The target was the HicB-like antitoxin of toxin-antitoxin system domain-containing protein from Planctomycetota, with the sequence: MQTFTVTIAKGEKFYIAQCKEHSNCFTQGKTIEEAIHNIKEVIELILEIKKPKIKVVLKEALVNAL

The starting binder was a nanobody of 123 residues: QLQLQESGPGLVKPSETLSLTCTVSGGSISSDNYFWSWIRQPPGKGLEWIGHISYSGFRNYNPSLENRVTISVDTSKNQFSLKLSSVTAADTAVYYCARLRIFARFPGSIDYRGQGTLVTVSS

Modelled complex:
């Protein structure tokens, strides 16, 4: 049973979700719940895994990255 | 039309830091829906993804490089940058910056890429 680590951070209009273990697995959503739903679908599509289990890590995005 | 252009030193000494800048013109770096990406191709080898960043600072790096990589964005200059520390000859490659489209329910894809810049790591 594999659990994927998904980092979610707020952009200006959307939440961005990124799978830590697989750099090509990312998405966006208008809400955290939508981003979670969408990243599971992207993981299913790219990795060909049904009903992936995820661990969500919420991060604050730095608007001005200094 | 959007253009991306790499700039930076073409020669870096071993153990030092490789530093590149990508200047975006014909469009804004401050846009949701995109990651700004660095990719490289060592001589005679395939493309390797280094990492990407959103304009708000959300970052993801290739795990094999992540302890040496920093990607940053400067929205006021419409630029993003790469720093790769502690370089060796293995880091010699053509480096490309690219825009990666973020979709909701499909895999992302590169829609614009710079022409590339060769960086040689040599004494």
């Amino acid at each position: 049973m594999q659990t994927f680590t998904v980092t979610i951070a707020k952009g200006e209009k959307f939440y961005i979700a990124q799978c830590k273990e697989h750099s090509n697995c990312f998405t966006q959503g208008k809400t955290i719940e939508e981003a979670i739903h969408n990243i599971k679908e992207v993981i299913e599509l790219i990795l060909e895994i049904k009903k992936p289990k995820i661990k969500v890590v919420l991060k604050e995005a730095l608007v001005n990255a200094l | 039309q959007l253009q991306l252009q790499e700039s930076g030193p073409g020669l870096v000494k071993p153990s030092e830091t490789l530093s590149l800048t990508c200047t975006v013109s014909g469009g804004s770096i401050s846009s949701d829906n995109y990651f700004w990406s660095w990719i490289r191709q060592p001589p005679g080898k395939g493309l390797e993804w280094i990492g990407h960043i959103s304009y708000s600072g959300f970052r993801n790096y290739n795990p094999s490089l992540e302890n040496r990589v920093t990607i940053s964005v400067d929205t006021s200059k419409n630029q993003f940058s790469l720093k790769l520390s502690s370089v060796t000859a293995a880091d010699t490659a053509v480096y490309y910056c690219a825009r990666l489209r973020i979709f909701a329910r499909f895999p992302g894809s590169i829609d614009y890429r710079g022409q590339g810049t060769l960086v040689t790591v040599s004494s």

The site comprised target strands carrying Thr7 to Lys10, Ile16 to Cys19 and Phe26 to Gln28, a loop from Gly11 to Phe14, and a helical face bearing Glu41, Val42, Leu45 and Ile46. Residues are numbered sequentially along each chain, not by an antibody scheme. All structures were predicted, and all changes in binding were computed from them rather than measured. Each design was compared with the best so far, called the reference.

Mutating Leu100 to Pro in CDR3 weakened the modelled interaction. Neither this design nor the starting binder could be placed reliably on the target, so no contact explained the result. Proline restricts the backbone and may have distorted the loop.

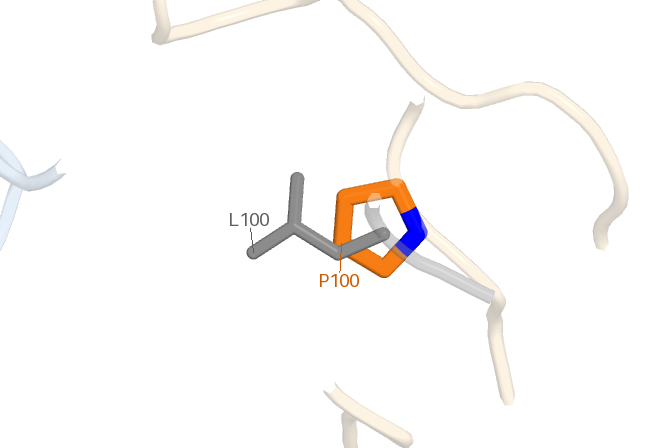
Leu100 to Pro, with the old binder laid onto the new pose, the old side chain gray and the new one orange; target residues, blue elsewhere, are too distant to be drawn. In every panel, a dashed line is a polar contact in that particular model; a bond that most other predictions lack is treated as absent in the text.

A design combining Arg105 to Leu and Gly108 to Leu came out behind in the prediction. It made CDR3 more hydrophobic while removing a charge and a flexible residue, but its pose was uncertain and the two effects could not be separated.

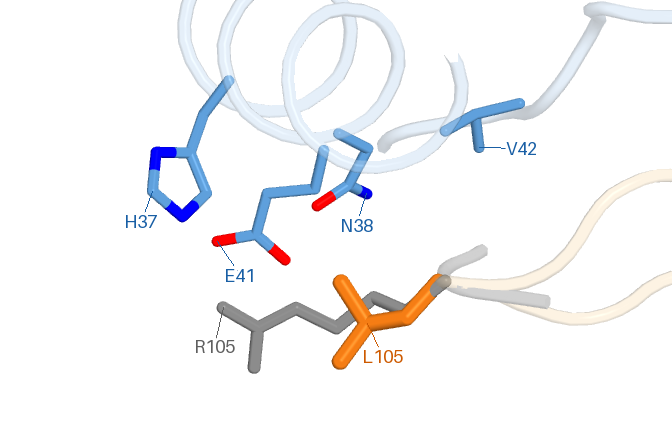
Arg105 to Leu, with target His37, Asn38, Glu41 and Val42.

Tyr55 to Lys, in CDR2, gave a weaker modelled interaction. An aromatic ring gave way to a flexible, positively charged chain, although without a dependable pose the cost could not be traced to any target residue.

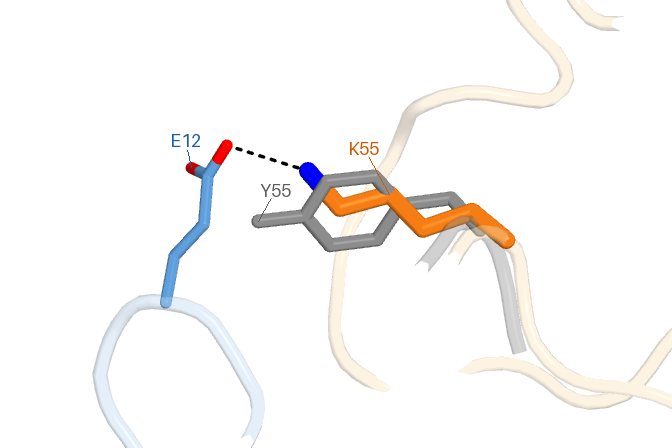
Tyr55 to Lys, beside target Glu12.

With Pro107 to Tyr, the design fell behind in the prediction. Its placement was again unresolved, leaving open whether the added bulk or the loss of rigidity in CDR3 mattered. The starting binder remained the reference.

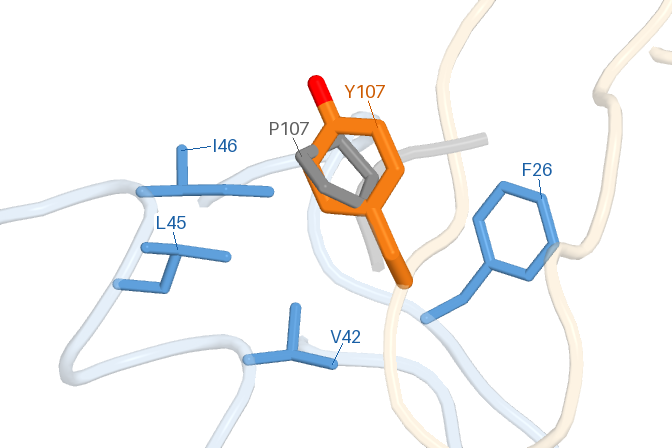
Pro107 to Tyr, with target Phe26, Val42, Leu45 and Ile46.

Arg59 to Tyr, in CDR2, came out far ahead in the prediction and became the reference. The binder now adopted a well-defined pose, in which the backbone of Tyr59 hydrogen-bonded to target Gln18. Since arginine has the same backbone groups, that bond alone did not explain the gain. Tyrosine may have favored a CDR2 conformation suited to the target strands.

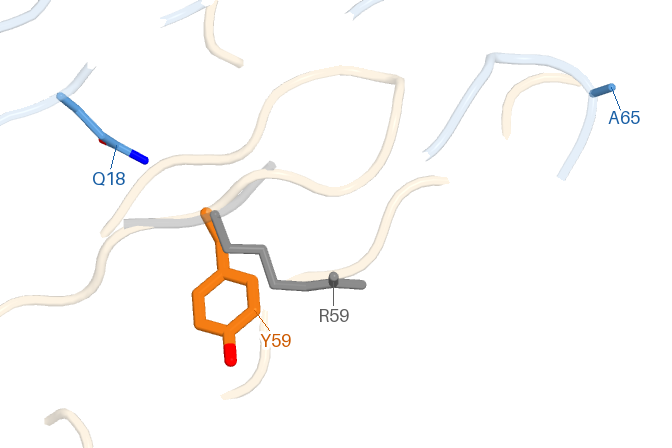
Arg59 to Tyr, with target Gln18 and Ala65.

At the neighboring position, Phe58 to Tyr made the modelled interaction much weaker. Phenylalanine had rested against target Thr7, Ile8, Ala9, Ile16 and Gln18. Tyrosine kept most of this packing, exchanging Ile8 for target Lys59, and formed hydrogen bonds to Thr7 and the backbones of Thr7 and Ile16. Elsewhere, binder Asp32 lost its bond to the backbone of target Phe14. Accommodating the hydroxyl perhaps shifted the binder, at a cost the new bonds did not repay.

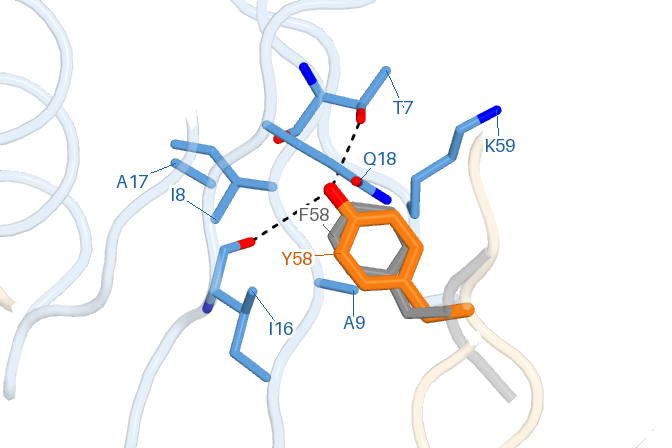
Phe58 to Tyr, among target Thr7, Ile8, Ala9, Ile16, Gln18 and Lys59.

The prediction placed Ser56 to Arg, also in CDR2, behind the reference. Serine had touched target Leu62, whereas arginine lay against Gly11 and Glu12 without forming a salt bridge. The bond from binder Asp32 to the target Phe14 backbone was again lost, suggesting that the long, charged chain disturbed the fit around this loop.

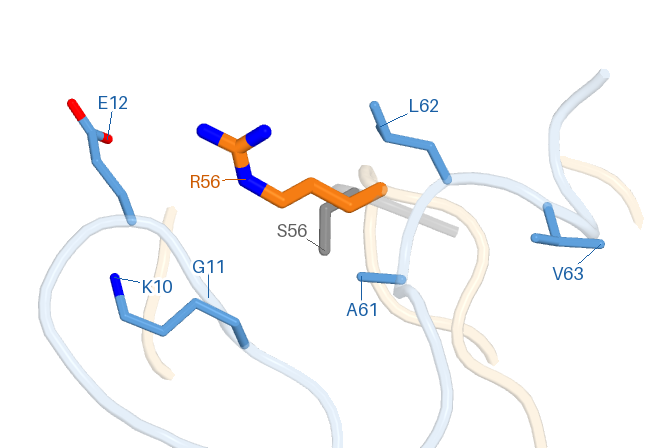
Ser56 to Arg, with target Lys10, Gly11, Glu12, Leu62 and Val63.

Mutating Asp32 to Ile in CDR1 greatly weakened the modelled interaction. Aspartate had nestled against target Gly11, Glu12 and Phe14 and hydrogen-bonded to the backbone of Glu12, Lys13 and Phe14. A carboxylate is well suited to accepting bonds from successive backbone amides in a turn. The isoleucine side chain can accept none, which probably explained why the binder no longer had a reliable pose.

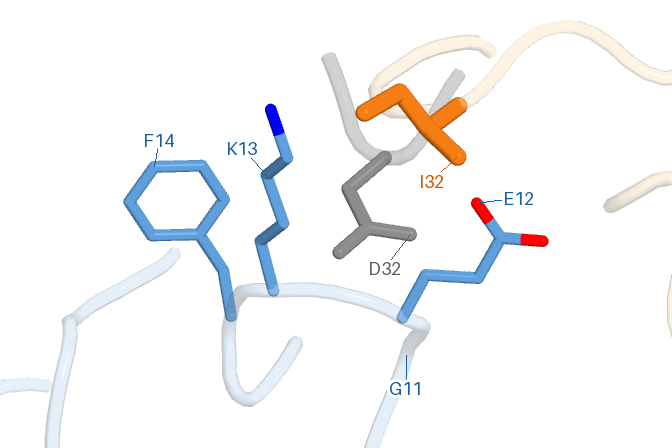
Asp32 to Ile, at the target loop from Gly11 to Phe14.

Ser56 to Gly, together with Arg101 to Ser in CDR3, came out far behind in the prediction. In the reference, Ser56 met target Leu62 and Arg101 only grazed target Phe26, yet the double mutant could not be positioned with confidence. Such modest contacts hardly accounted for the loss. Either mutation, or both, may have loosened the binding loops.

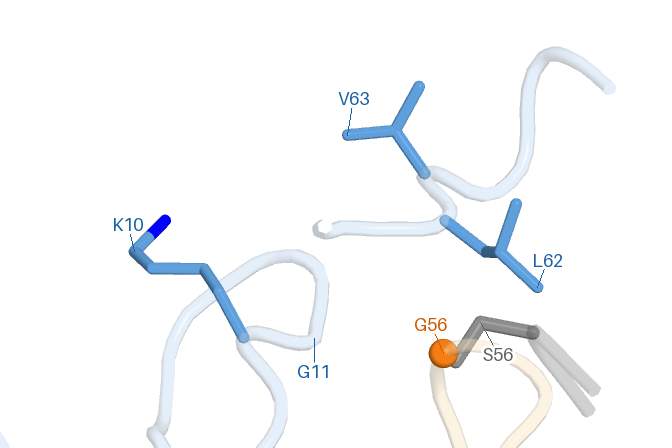
Ser56 to Gly, with the variant laid onto the earlier design's pose, near target Lys10, Gly11, Leu62 and Val63.

The modelled interaction became far weaker with Pro107 to Gly. Proline had lain against Leu45 and Ile46 of the target helix, while the glycine design had no dependable placement. Glycine offers neither the nonpolar ring nor the backbone restraint of proline, and the earlier result with tyrosine suggested that bulk alone was no substitute.

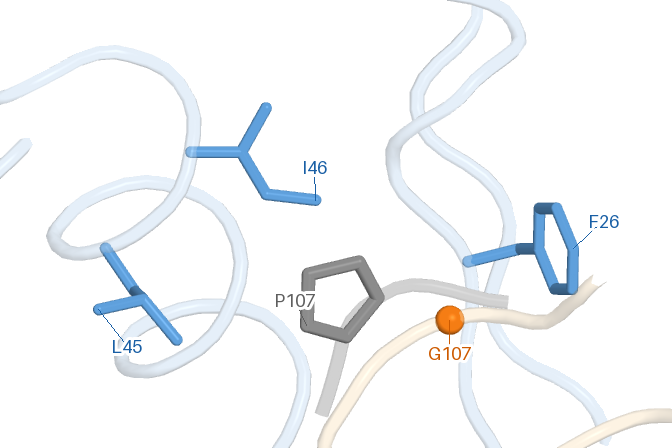
Pro107 to Gly, with target Phe26, Leu45 and Ile46.

Pairing Ser30 to Arg in CDR1 with Phe103 to Arg in CDR3 strengthened the modelled interaction, and both mutations were carried forward. Ser30 had made no persistent contact, but Arg30 formed a salt bridge with target Glu12, against which binder Tyr55 now also packed. Position 103 kept its backbone hydrogen bond to target Thr27. The new charge pair was a plausible source of the gain, although neither mutation was tested alone.

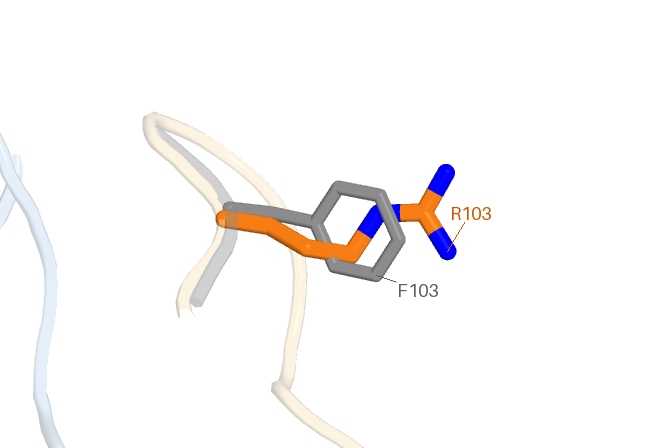
Phe103 to Arg, with no target residue near enough to be drawn.

Ser56 to Phe came out ahead in the prediction and was added to the reference. Serine by then had no stable partner, whereas the ring covered target Ala9, Lys10, Gly11, Ile16 and Val63, and binder Asp32 gained packing against target Lys13. This partly nonpolar patch apparently suited a flat hydrophobic group better than a small polar residue or the charged arginine tried earlier.

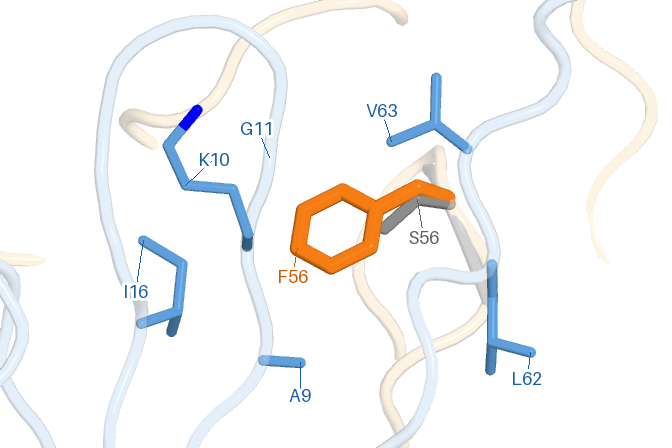
Ser56 to Phe, among target Ala9, Lys10, Gly11, Ile16, Leu62 and Val63.

His52 to Asp, in CDR2, left the design far behind in the prediction. Histidine had both hydrogen-bonded to target Gln18 and packed against target Phe26. Aspartate did neither and merely brushed target Ser23. The position seemed to need the combination of polarity and flat surface that an imidazole ring provides.

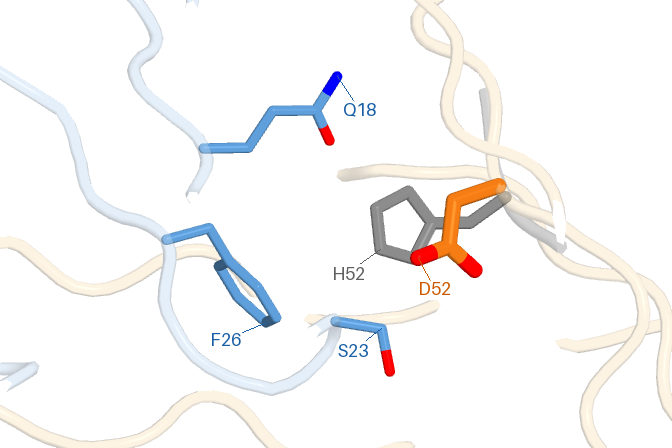
His52 to Asp, with target Gln18, Ser23 and Phe26.

Arg105 to Ser left the modelled interaction essentially unchanged, and the reference was kept. The salt bridge to target Glu41 was replaced by a hydrogen bond and packing with the same residue. The backbone of Ser105 also bonded to target Thr27, and binder Phe58 reached target Leu62. These contacts may have offset the lost charge pair.

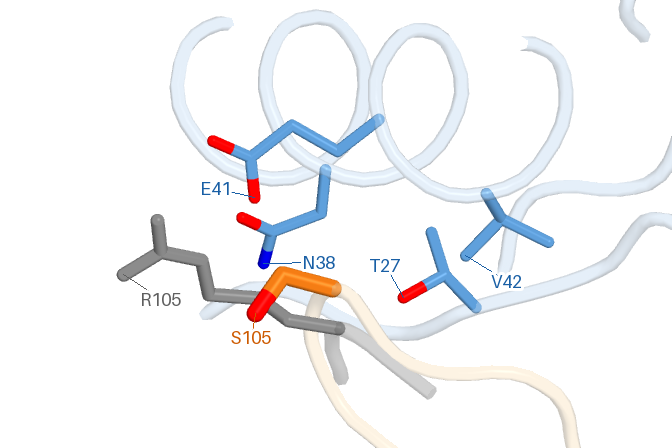
Arg105 to Ser, with target Thr27, Asn38, Glu41 and Val42.

Combining Leu100 to Ser with Pro107 to Trp produced a much weaker modelled interaction. Leucine had packed against target Phe26, which serine scarcely reached. Tryptophan contacted target Leu45 as well as Ile46, the partner of proline in this reference. Reduced cover of Phe26, a change in CDR3 shape, or both could have been responsible.

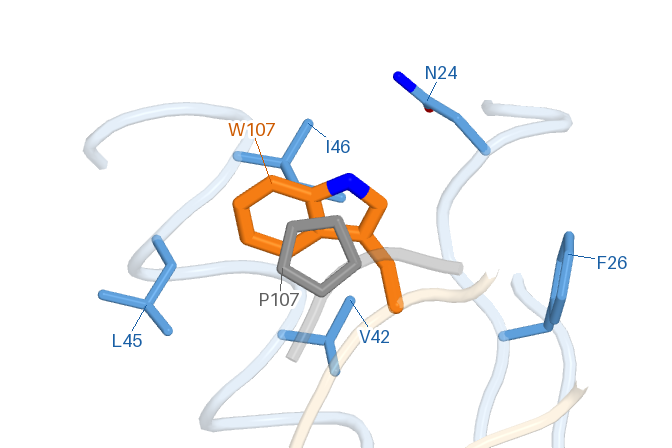
Pro107 to Trp, with target Asn24, Phe26, Val42, Leu45 and Ile46.

Phe106 to Ile, in CDR3, came out about level in the prediction and was not retained. Phenylalanine had only skimmed target Val42, and isoleucine made similarly light contact with Val42 and Leu45. Neither side chain appeared to contribute much to the interface.

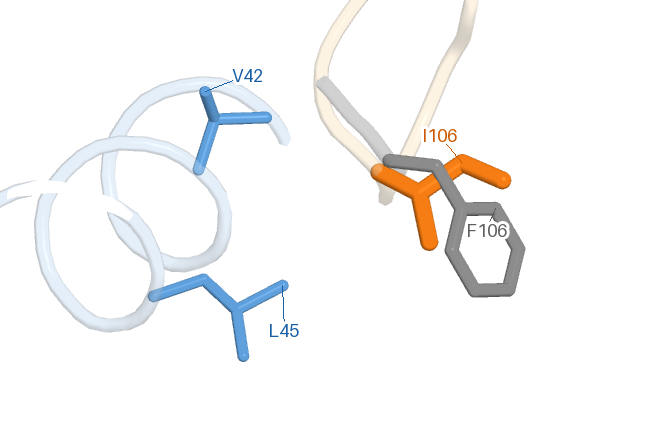
Phe106 to Ile, near target Val42 and Leu45.

With Asp32 to Arg, the modelled interaction weakened sharply. Arginine formed a salt bridge with target Glu12, but gave up the hydrogen bonds to the loop backbone and brought its positive charge close to target Lys13. Binder Tyr55 switched its bond from the backbone of Glu12 to the side chain, binder Phe56 lost target Ala9, and binder Asn60 gained a bond to the target Cys19 backbone. Taken with the isoleucine design, this suggested that bonding to the loop backbone was the main role of position 32.

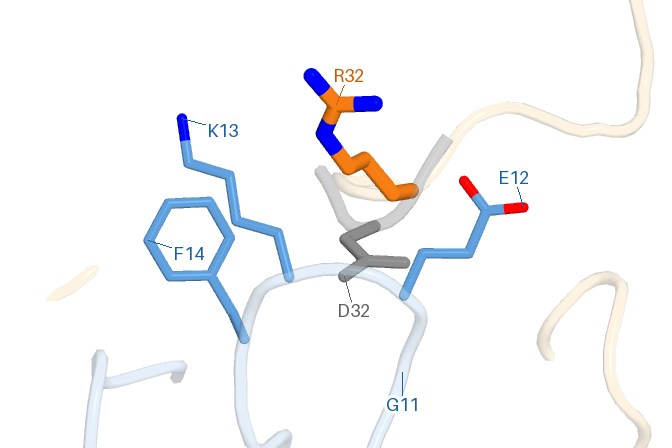
Asp32 to Arg, with target Gly11, Glu12, Lys13 and Phe14.

The best design overall carried Ser30 to Arg, Ser56 to Phe, Arg59 to Tyr and Phe103 to Arg. It came out far ahead of the start in the prediction, with a confidently modelled interface, and had the sequence: QLQLQESGPGLVKPSETLSLTCTVSGGSIRSDNYFWSWIRQPPGKGLEWIGHISYFGFYNYNPSLENRVTISVDTSKNQFSLKLSSVTAADTAVYYCARLRIRARFPGSIDYRGQGTLVTVSS

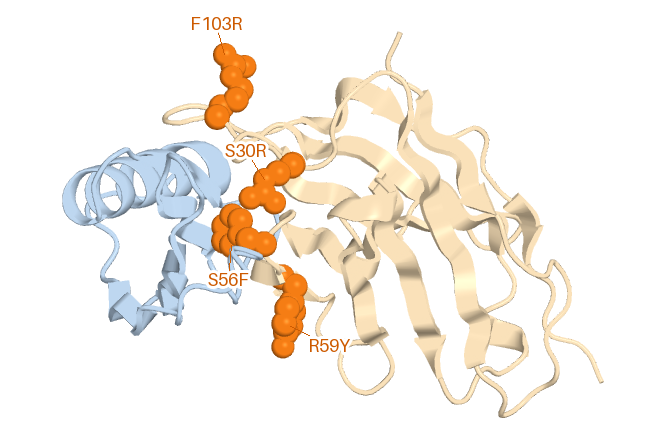
The whole final complex, with the target pale blue, the binder pale orange and the side chains that differ from the start as orange spheres.

At the target loop, the predictions favored an aspartate at binder position 32 to engage the backbone from Glu12 to Phe14, with Tyr55 and Arg30 meeting Glu12. Over the strands, they favored nonpolar aromatic rings at binder positions 56 and 58, tyrosine at 59, and histidine at 52 between target Gln18 and Phe26. Binder Phe35, Leu100 and Ile102 gave Phe26 further hydrophobic cover, the CDR3 backbone bonded to target Thr27, and Pro107 met the helix.

Serine at binder position 105 and isoleucine at 106 were tolerated. The predictions disfavored isoleucine or arginine at 32, aspartate at 52, arginine at 56, a ring hydroxyl at 58 and the loss of proline at 107. An added hydrogen bond or salt bridge brought no predicted advantage in designs that also lost bonds from position 32 to the target loop.